# A Nanobody Against 2-Amino-4-hydroxy-6-hydroxymethyldihydropteridine Diphosphokinase

The target is 2-amino-4-hydroxy-6-hydroxymethyldihydropteridine diphosphokinase from Gammaproteobacteria, possibly one domain of it; both chains are numbered sequentially as shown.

Target: MTRAYIGIGSNIDKRFHIIKVLEELAQEFEQLQVSPVYQTAAEGFNGEDFYNLVVGLETALSPFEMYSRLREIEASHLRIRMSQNQFISRTLDLDQLMYADRIIAGQHVVLPSPDIVEYAFVLKPLFDIVPDLIHPGLNKSIAQLWQEFDKTELQLQRVELQAT

Starting nanobody: QVQLVESGGGLVQAGGSLRLSCAASGFTGSILRMAWYRQAPGKEREWVAAIYVSTGTKRYADSVKGRFTISRDNAKNTVYLQMNSLKPEDTAVYYCNVLFLDTGGWLTQYWGQGTQVTVSA

Co-folded model of the target and the binder:
């Protein structure tokens, strides 16, 4: 069993798709640790807000098998939306962030993910659950990376998954 | 600590009805989803119905749609399964399942001990 960290994002029917994927991950993987959830301003074109979080888990899958499995889960969430007569291109994003101390620069698998040091919506939830974890490429702890991260325009707001 | 207690199983003739209950106690974080599963002799456990607490969304397996209704009593952390138009193929042990997120961020599924439902022809 190997420890991996997965980034989760959703901008449509956000609570349902996040809770559903947490259920699916809990059925397939062991020792799930879920970060706080953050609301962020939309990235890119349409201005829709995202919910972002990170999950730590134990897996017997290789990094490439994990990539394939995460793509299958994303596709199943798109099918749920289509079966509800909705035409939306993005429902759920699942990204491999770290897989133990592996460094991979592949076509489909890049580990550690460059997103860890580029986006607060990845780094902050990762810091919340594993501040002492060492980034193998940079040889710094997640806490050190968070300390060094430029926070002058930070727009993260912690949210709860429960309905208000 | 955390407990799930099912009740309401029994013997009923085909076409009859039963109402199952599952009382949840000892949870000190967030219950994200409550569900019913069933297991017939010699078969794998299968999902029957779920209610997602934050959204109120209800989902059902195709084999029970229109016959079974899941509901929840927020005040008592109790989930129910109303089973109508029962068929012999509904005979199984029915299990309550809870997806729980504790205050430390640990996500766990909990299972009840099960309650027997037997539907005679």
């Amino acid at each position: 069993m190997t420890r991996a960290y997965i980034g989760i994002g959703s901008n449509i029917d956000k609570r349902f798709h996040i809770i559903k994927v947490l259920e699916e991950l809990a059925q397939e993987f062991e020792q799930l640790q879920v970060s706080p959830v953050y609301q962020t301003a939309a990235e890119g074109f349409n201005g829709e807000d995202f919910y972002n979080l990170v999950v730590g888990l134990e897996t017997a899958l290789s990094p490439f098998e994990m990539y394939s499995r995460l793509r299958e889960i994303e596709a199943s969430h798109l099918r749920i939306r289509m079966s509800q007569n909705q035409f939306i291109s993005r429902t759920l994003d699942l990204d491999q962030l770290m897989y133990a101390d592996r460094i991979i620069a592949g076509q489909h698998v890049v580990l550690p993910s460059p997103d860890i040091v580029e986006y607060a919506f990845v780094l902050k939830p990762l810091f919340d659950i594993v501040p002492d974890l060492i980034h193998p490429g940079l040889n710094k702890s997640i806490a050190q990376l968070w300390q060094e991260f430029d926070k002058t325009e930070l727009q993260l707001q912690r949210v709860e998954l429960q309905a208000t | 600590q955390v407990q799930l207690v099912e009740s309401g199983g029994g013997l009923v003739q085909a076409g009859g009805s039963l109402r199952l209950s599952c009382a949840a106690s000892g949870f000190t974080g967030s219950i994200l989803r409550m569900a019913w599963y069933r297991q017939a002799p010699g078969k794998e456990r299968e999902w029957v119905a779920a209610i997602y607490v934050s959204t109120g969304t209800k989902r059902y397996a195709d084999s029970v749609k229109g016959r079974f209704t899941i509901s929840r009593d927020n005040a008592k952390n109790t989930v129910y399964l109303q089973m109508n138009s029962l068929k012999p193929e509904d005979t199984a042990v029915y299990y309550c399942n809870v997806l729980f997120l504790d205050t430390g961020g640990w996500l766990t599924q909990y299972w009840g001990q099960g309650t027997q439902v037997t539907v005679s022809a």

Every structure and every verdict on binding here is computed, not measured.

## CDR1 and CDR3 at the target's E23 and V34

The first mutant joins two changes, S30L in CDR1 and L107T in CDR3. Predicted binding is much weaker, so the starting design remains the best design so far. S30 packs against the target's Q162, while L107 sits among the target's L22, L32 and V34 and makes a backbone H-bond to L32. Neither new side chain is placed with confidence. Threonine brings a polar hydroxyl to a largely apolar site, which may hurt, but the pair cannot show which change does the damage.

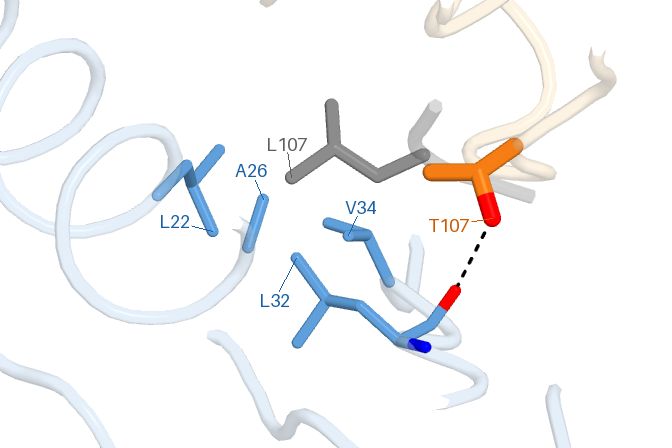
The L107T change near target residues L22, A26, L32 and V34, with the old side chain in gray, the new one in orange and the target in blue. Throughout, dashed lines are the polar contacts of just the one model drawn; some don't hold up in repeat predictions, and the text doesn't count them.

The next mutant carries Q109H, in CDR3. Its predicted affinity increases, and H109 is carried forward. Q109 only grazes the target's E23, A26 and Q27. H109 packs against all three, and its side chain H-bonds to the backbone of E23. The gain probably comes from this fuller contact, since the histidine ring offers both a flat surface and polar nitrogens. It outweighs the loss of two contacts elsewhere, Y52 with the target's E23 and R59 with its F16.

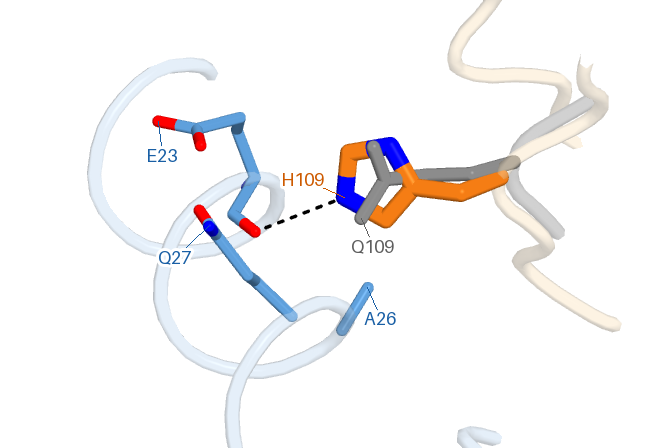
The Q109H change beside target residues E23, A26 and Q27.

R33H/G105Y pairs a CDR1 change with one in CDR3. This mutant is expected to be a much weaker binder, and the best design so far stands. R33 forms a salt bridge with the target's E23; H33 still packs there and H-bonds to it. Y105 keeps the backbone H-bond to the target's V34 and adds packing on P36 and I129. More contact therefore does not mean a better prediction here. A bulky ring in place of glycine may strain the loop, though the histidine could share the blame.

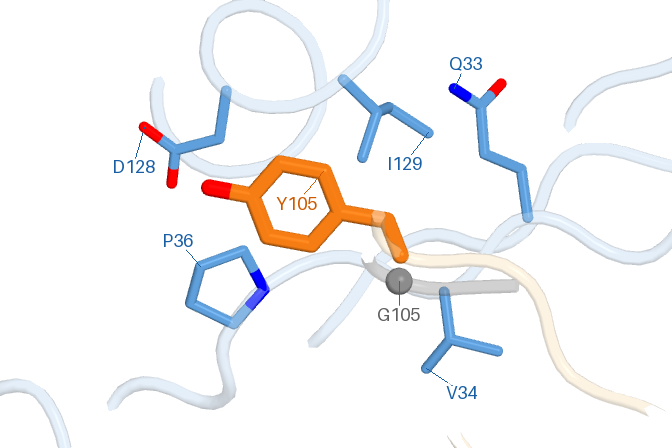
The G105Y change near target residues Q33, V34, P36, D128 and I129.

## CDR3 leucines and their neighbors

L99K, in CDR3, is a single change. It is predicted to be very harmful and is dropped. L99 packs against the target's E23, whereas K99 has no confidently modelled position. Lysine could in principle pair with the acidic E23, but no such contact appears. The likeliest reason for the drop is that a charged side chain replaces an apolar one.

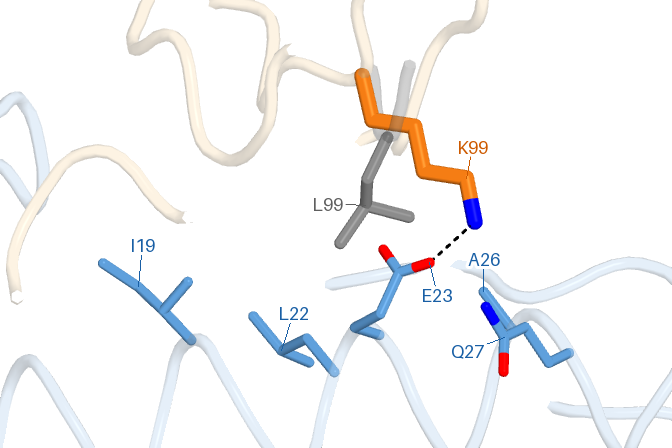
The L99K change facing target residues I19, L22, E23, A26 and Q27.

S30R/L107F revisits two positions at once. Predicted affinity decreases sharply, leaving the best design so far unchanged. S30 only brushes the target's Q162, while L107 packs on L22, A26, L32 and V34. Neither R30 nor F107 settles into a reliable modelled position. Phenylalanine is bulkier than leucine and may be too large for the space, but the arginine arrives with it, so the cause stays open.

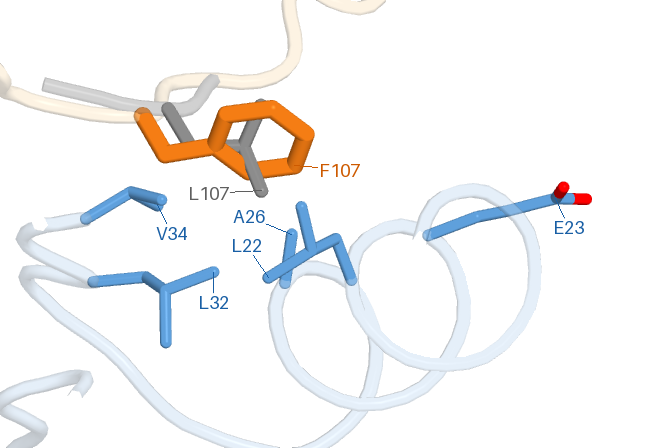
The L107F change among target residues L22, E23, A26, L32 and V34.

Y52H/G105K alters CDR2 and CDR3 together. The mutant is predicted to bind far more weakly, and neither change is kept. H52 still packs on the target's F16, I19 and K20, just as Y52 does, and K105 keeps the backbone H-bond to V34. R59 even gains a salt bridge with the target's E23, but H109 loses its H-bond to that residue's backbone. That loss may contribute; the contacts do not separate the two changes.

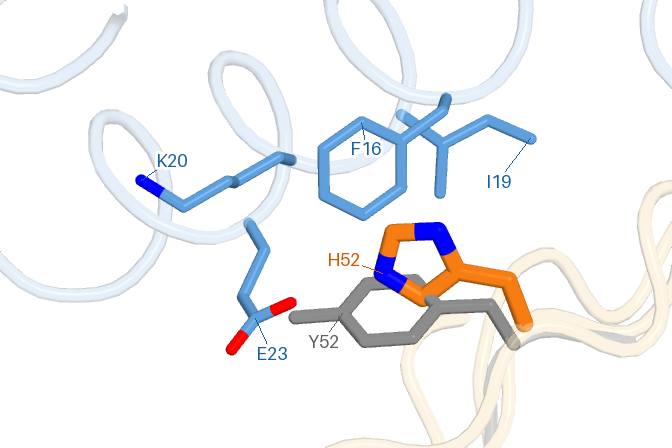
The Y52H change over target residues F16, I19, K20 and E23.

S30Q/L32A places both changes in CDR1. Predicted binding is again much weaker, and the best design so far holds its place. L32 packs against the target's Q162, which S30 touches only lightly. In the mutant, neither Q30 nor A32 is confidently positioned. Alanine is much smaller than leucine, so lost apolar surface is a plausible reason, with glutamine's share unknown.

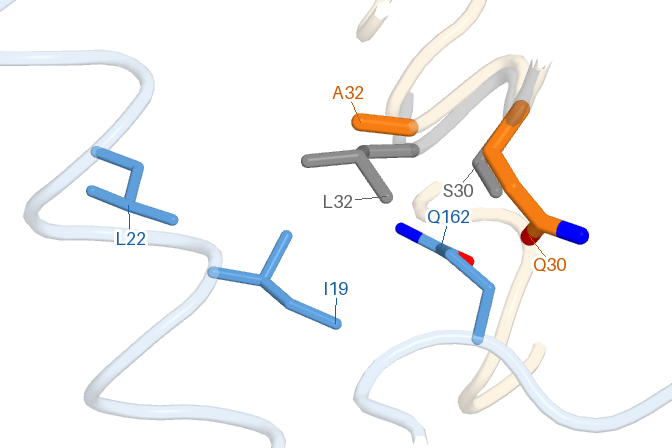
The L32A and S30Q changes near target residues I19, L22 and Q162.

## R33 and W106

R33E/W106L reverses a charge in CDR1 and removes an aromatic ring from CDR3. It is expected to be a weaker binder and is not carried forward. E33 sits close to the target's E23, like charge beside like charge, where R33 has a salt bridge. W106 packs on the target's Q31, L32 and Q33, but L106 reaches only Q31. Either the repulsion or the lost packing could explain the result. R59 gains contacts with the target's F16 and K20, evidently without making up the difference.

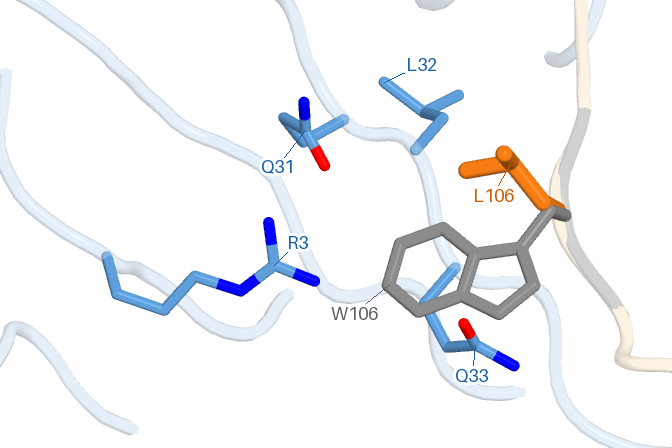
The W106L change beside target residues R3, Q31, L32 and Q33.

R33G tests the CDR1 position alone. The change is predicted to be harmless, with affinity about the same, so R33 stays in the best design so far. Glycine has no side chain and makes no steady contact, so the salt bridge to the target's E23 disappears. Y52 picks up packing on E23 and R59 on the target's F16, while L32 loses Q162. These gains may offset the loss; in any case, the salt bridge seems to add little overall.

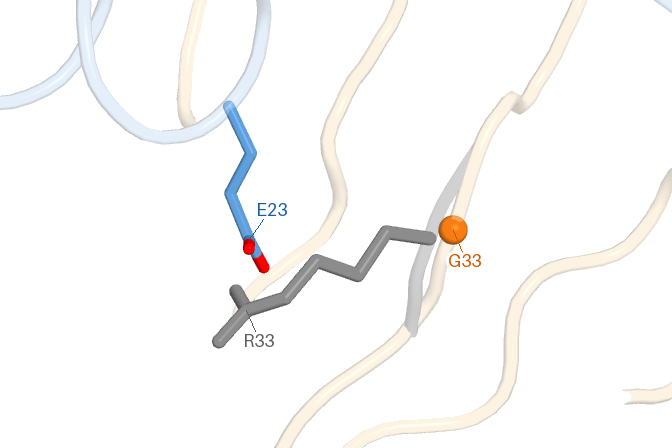
The R33G change at target residue E23.

W106F swaps one aromatic residue for another in CDR3. Predicted affinity decreases, and tryptophan is retained. F106 packs on the same three target residues as W106: Q31, L32 and Q33. The list of contacts therefore does not explain the drop. Phenylalanine's smaller ring may simply cover them less fully.

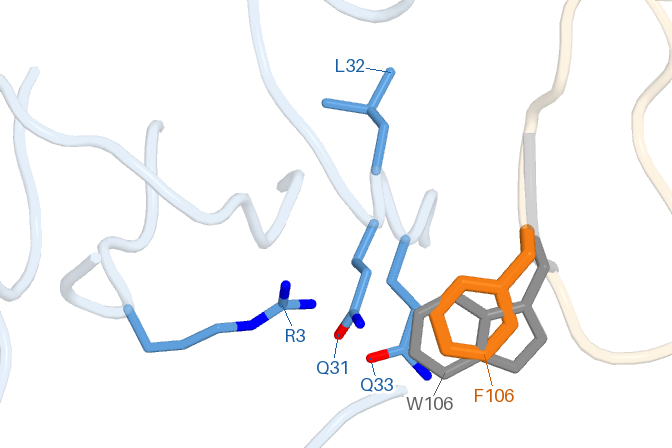
The W106F change against target residues R3, Q31, L32 and Q33.

W106D puts an acidic side chain at the same position. This mutant is predicted to be a much weaker binder, and the best design so far is unchanged. D106 has no dependable modelled position, and the packing on the target's Q31, L32 and Q33 goes with the ring. A small, charged side chain is a poor substitute for a broad aromatic surface, which is the probable reason.

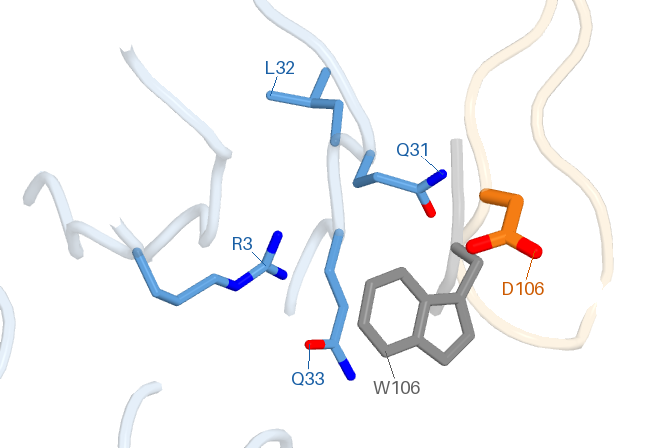
The W106D change near target residues R3, Q31, L32 and Q33.

## CDR1, CDR3 and CDR2 in turn

L32I makes a subtle change in CDR1, between side chains of equal size. Predicted binding is weaker, so leucine remains. I32 still packs on the target's Q162, and W106 gains contact with the target's R3, but Y52 loses F16. Isoleucine branches closer to the backbone, and that difference in shape may disturb the fit nearby.

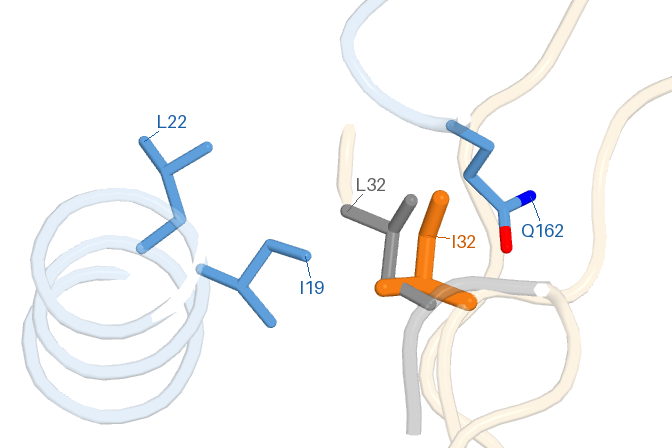
The L32I change beside target residues I19, L22 and Q162.

L107A trims a CDR3 side chain on its own. The mutant is expected to be a stronger binder, and A107 joins H109 in the best design so far. A107 gives up packing on the target's L22, A26 and V34, but keeps L32 and the backbone H-bond to it. Meanwhile L99 gains L22 and R59 gains F16. The smaller side chain may relieve crowding and let its neighbors settle better.

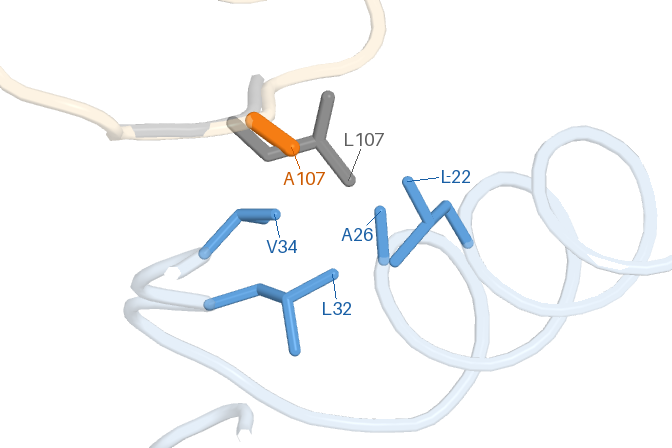
The L107A change near target residues L22, A26, L32 and V34.

T55V/F100N combines a CDR2 change with one in CDR3. Predicted affinity increases, and both changes are carried forward. T55 barely meets the target's R15 and F16, whereas V55 packs on R15. Valine is the more apolar of the two, which may favor that packing. Neither F100 nor N100 makes steady contact with the target, so the interface says nothing about that change, and its share of the gain is unknown.

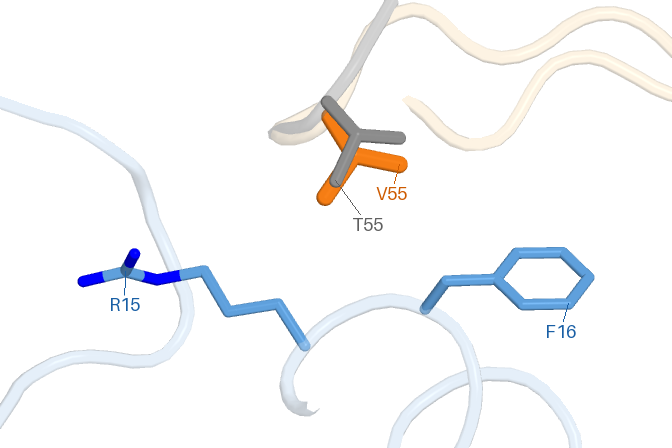
The T55V change over target residues R15 and F16.

## L99, S54 and G105

L99I returns to a CDR3 position with another apolar side chain. It is predicted to be very harmful, and leucine stays. I99 keeps the target's E23 but loses L22. Around it, Y52 gains an H-bond to E23 while losing F16, V55 trades R15 for F16, and H109 no longer packs on E23. Isoleucine's different branching probably fits less well, with effects that spread to its neighbors.

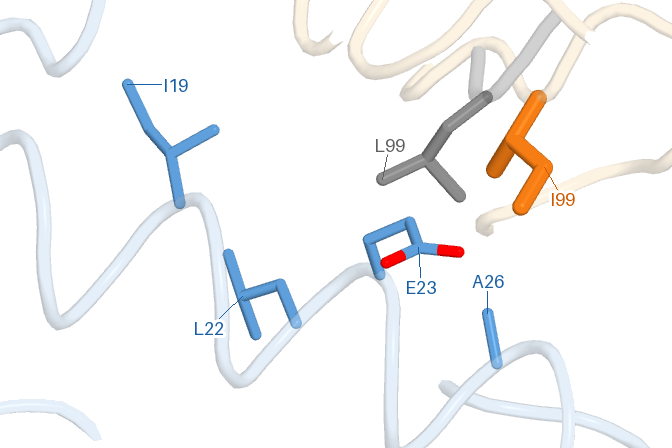
The L99I change facing target residues I19, L22, E23 and A26.

S54T/G105F changes CDR2 and CDR3 together. Predicted binding is much weaker, and neither change is adopted. T54 keeps the side-chain H-bond to the backbone of the target's L161 and packs on both L161 and Q162. F105 keeps its backbone H-bond to V34. The contacts thus offer no clear reason, though the bulk added at glycine is a suspect.

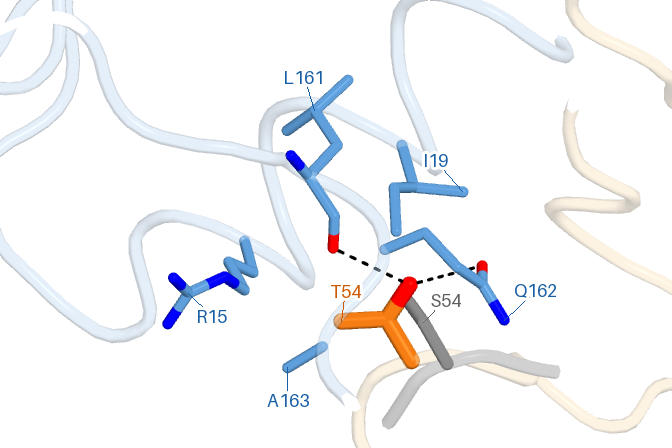
The S54T change near target residues R15, I19, L161, Q162 and A163.

## The best design and its interface

The overall best is the T55V/F100N mutant, which also carries Q109H and L107A. Its predicted binding is far stronger than that of the starting design.

Best design: QVQLVESGGGLVQAGGSLRLSCAASGFTGSILRMAWYRQAPGKEREWVAAIYVSVGTKRYADSVKGRFTISRDNAKNTVYLQMNSLKPEDTAVYYCNVLNLDTGGWATHYWGQGTQVTVSA

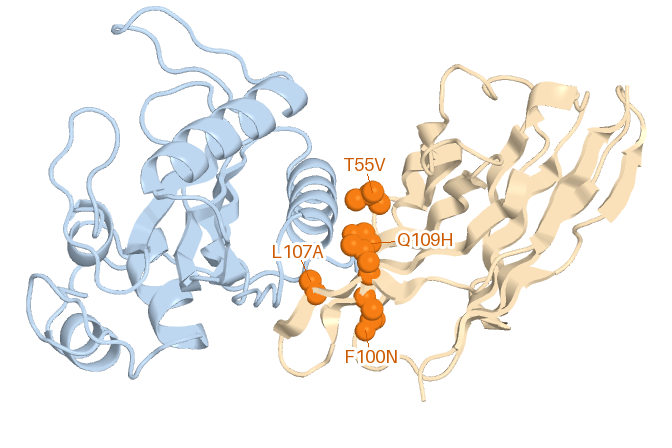
The whole complex, with the target in pale blue, the nanobody in pale orange and the changed side chains as orange spheres.

The predictions favor a binder that lays CDR3 against the target's E23 helix and its Q31 to V34 stretch. Position 109 benefits from a histidine that can both pack and H-bond. Position 99 wants leucine specifically: lysine and isoleucine each fail alone. Position 106 wants the full breadth of tryptophan, since phenylalanine is weaker and aspartate much weaker. Position 107 does best with a small, apolar alanine beside its backbone H-bond to L32; threonine and phenylalanine fare badly there, but only in company with changes at S30.

In CDR1, leucine at 32 is preferred over isoleucine, and alanine also does poorly in a pair. R33 appears dispensable, though an acid facing E23 is best avoided. In CDR2, valine at 55 is promising but not proven alone, and Y52 and S54 are reasonable to keep, as their replacements were tried only in losing pairs. The same doubt covers G105, where tyrosine, lysine and phenylalanine all accompany large predicted losses despite an intact backbone H-bond to V34. Glycine is the cautious choice there. Above all, the predictions reward side chains that fit, not simply more contacts.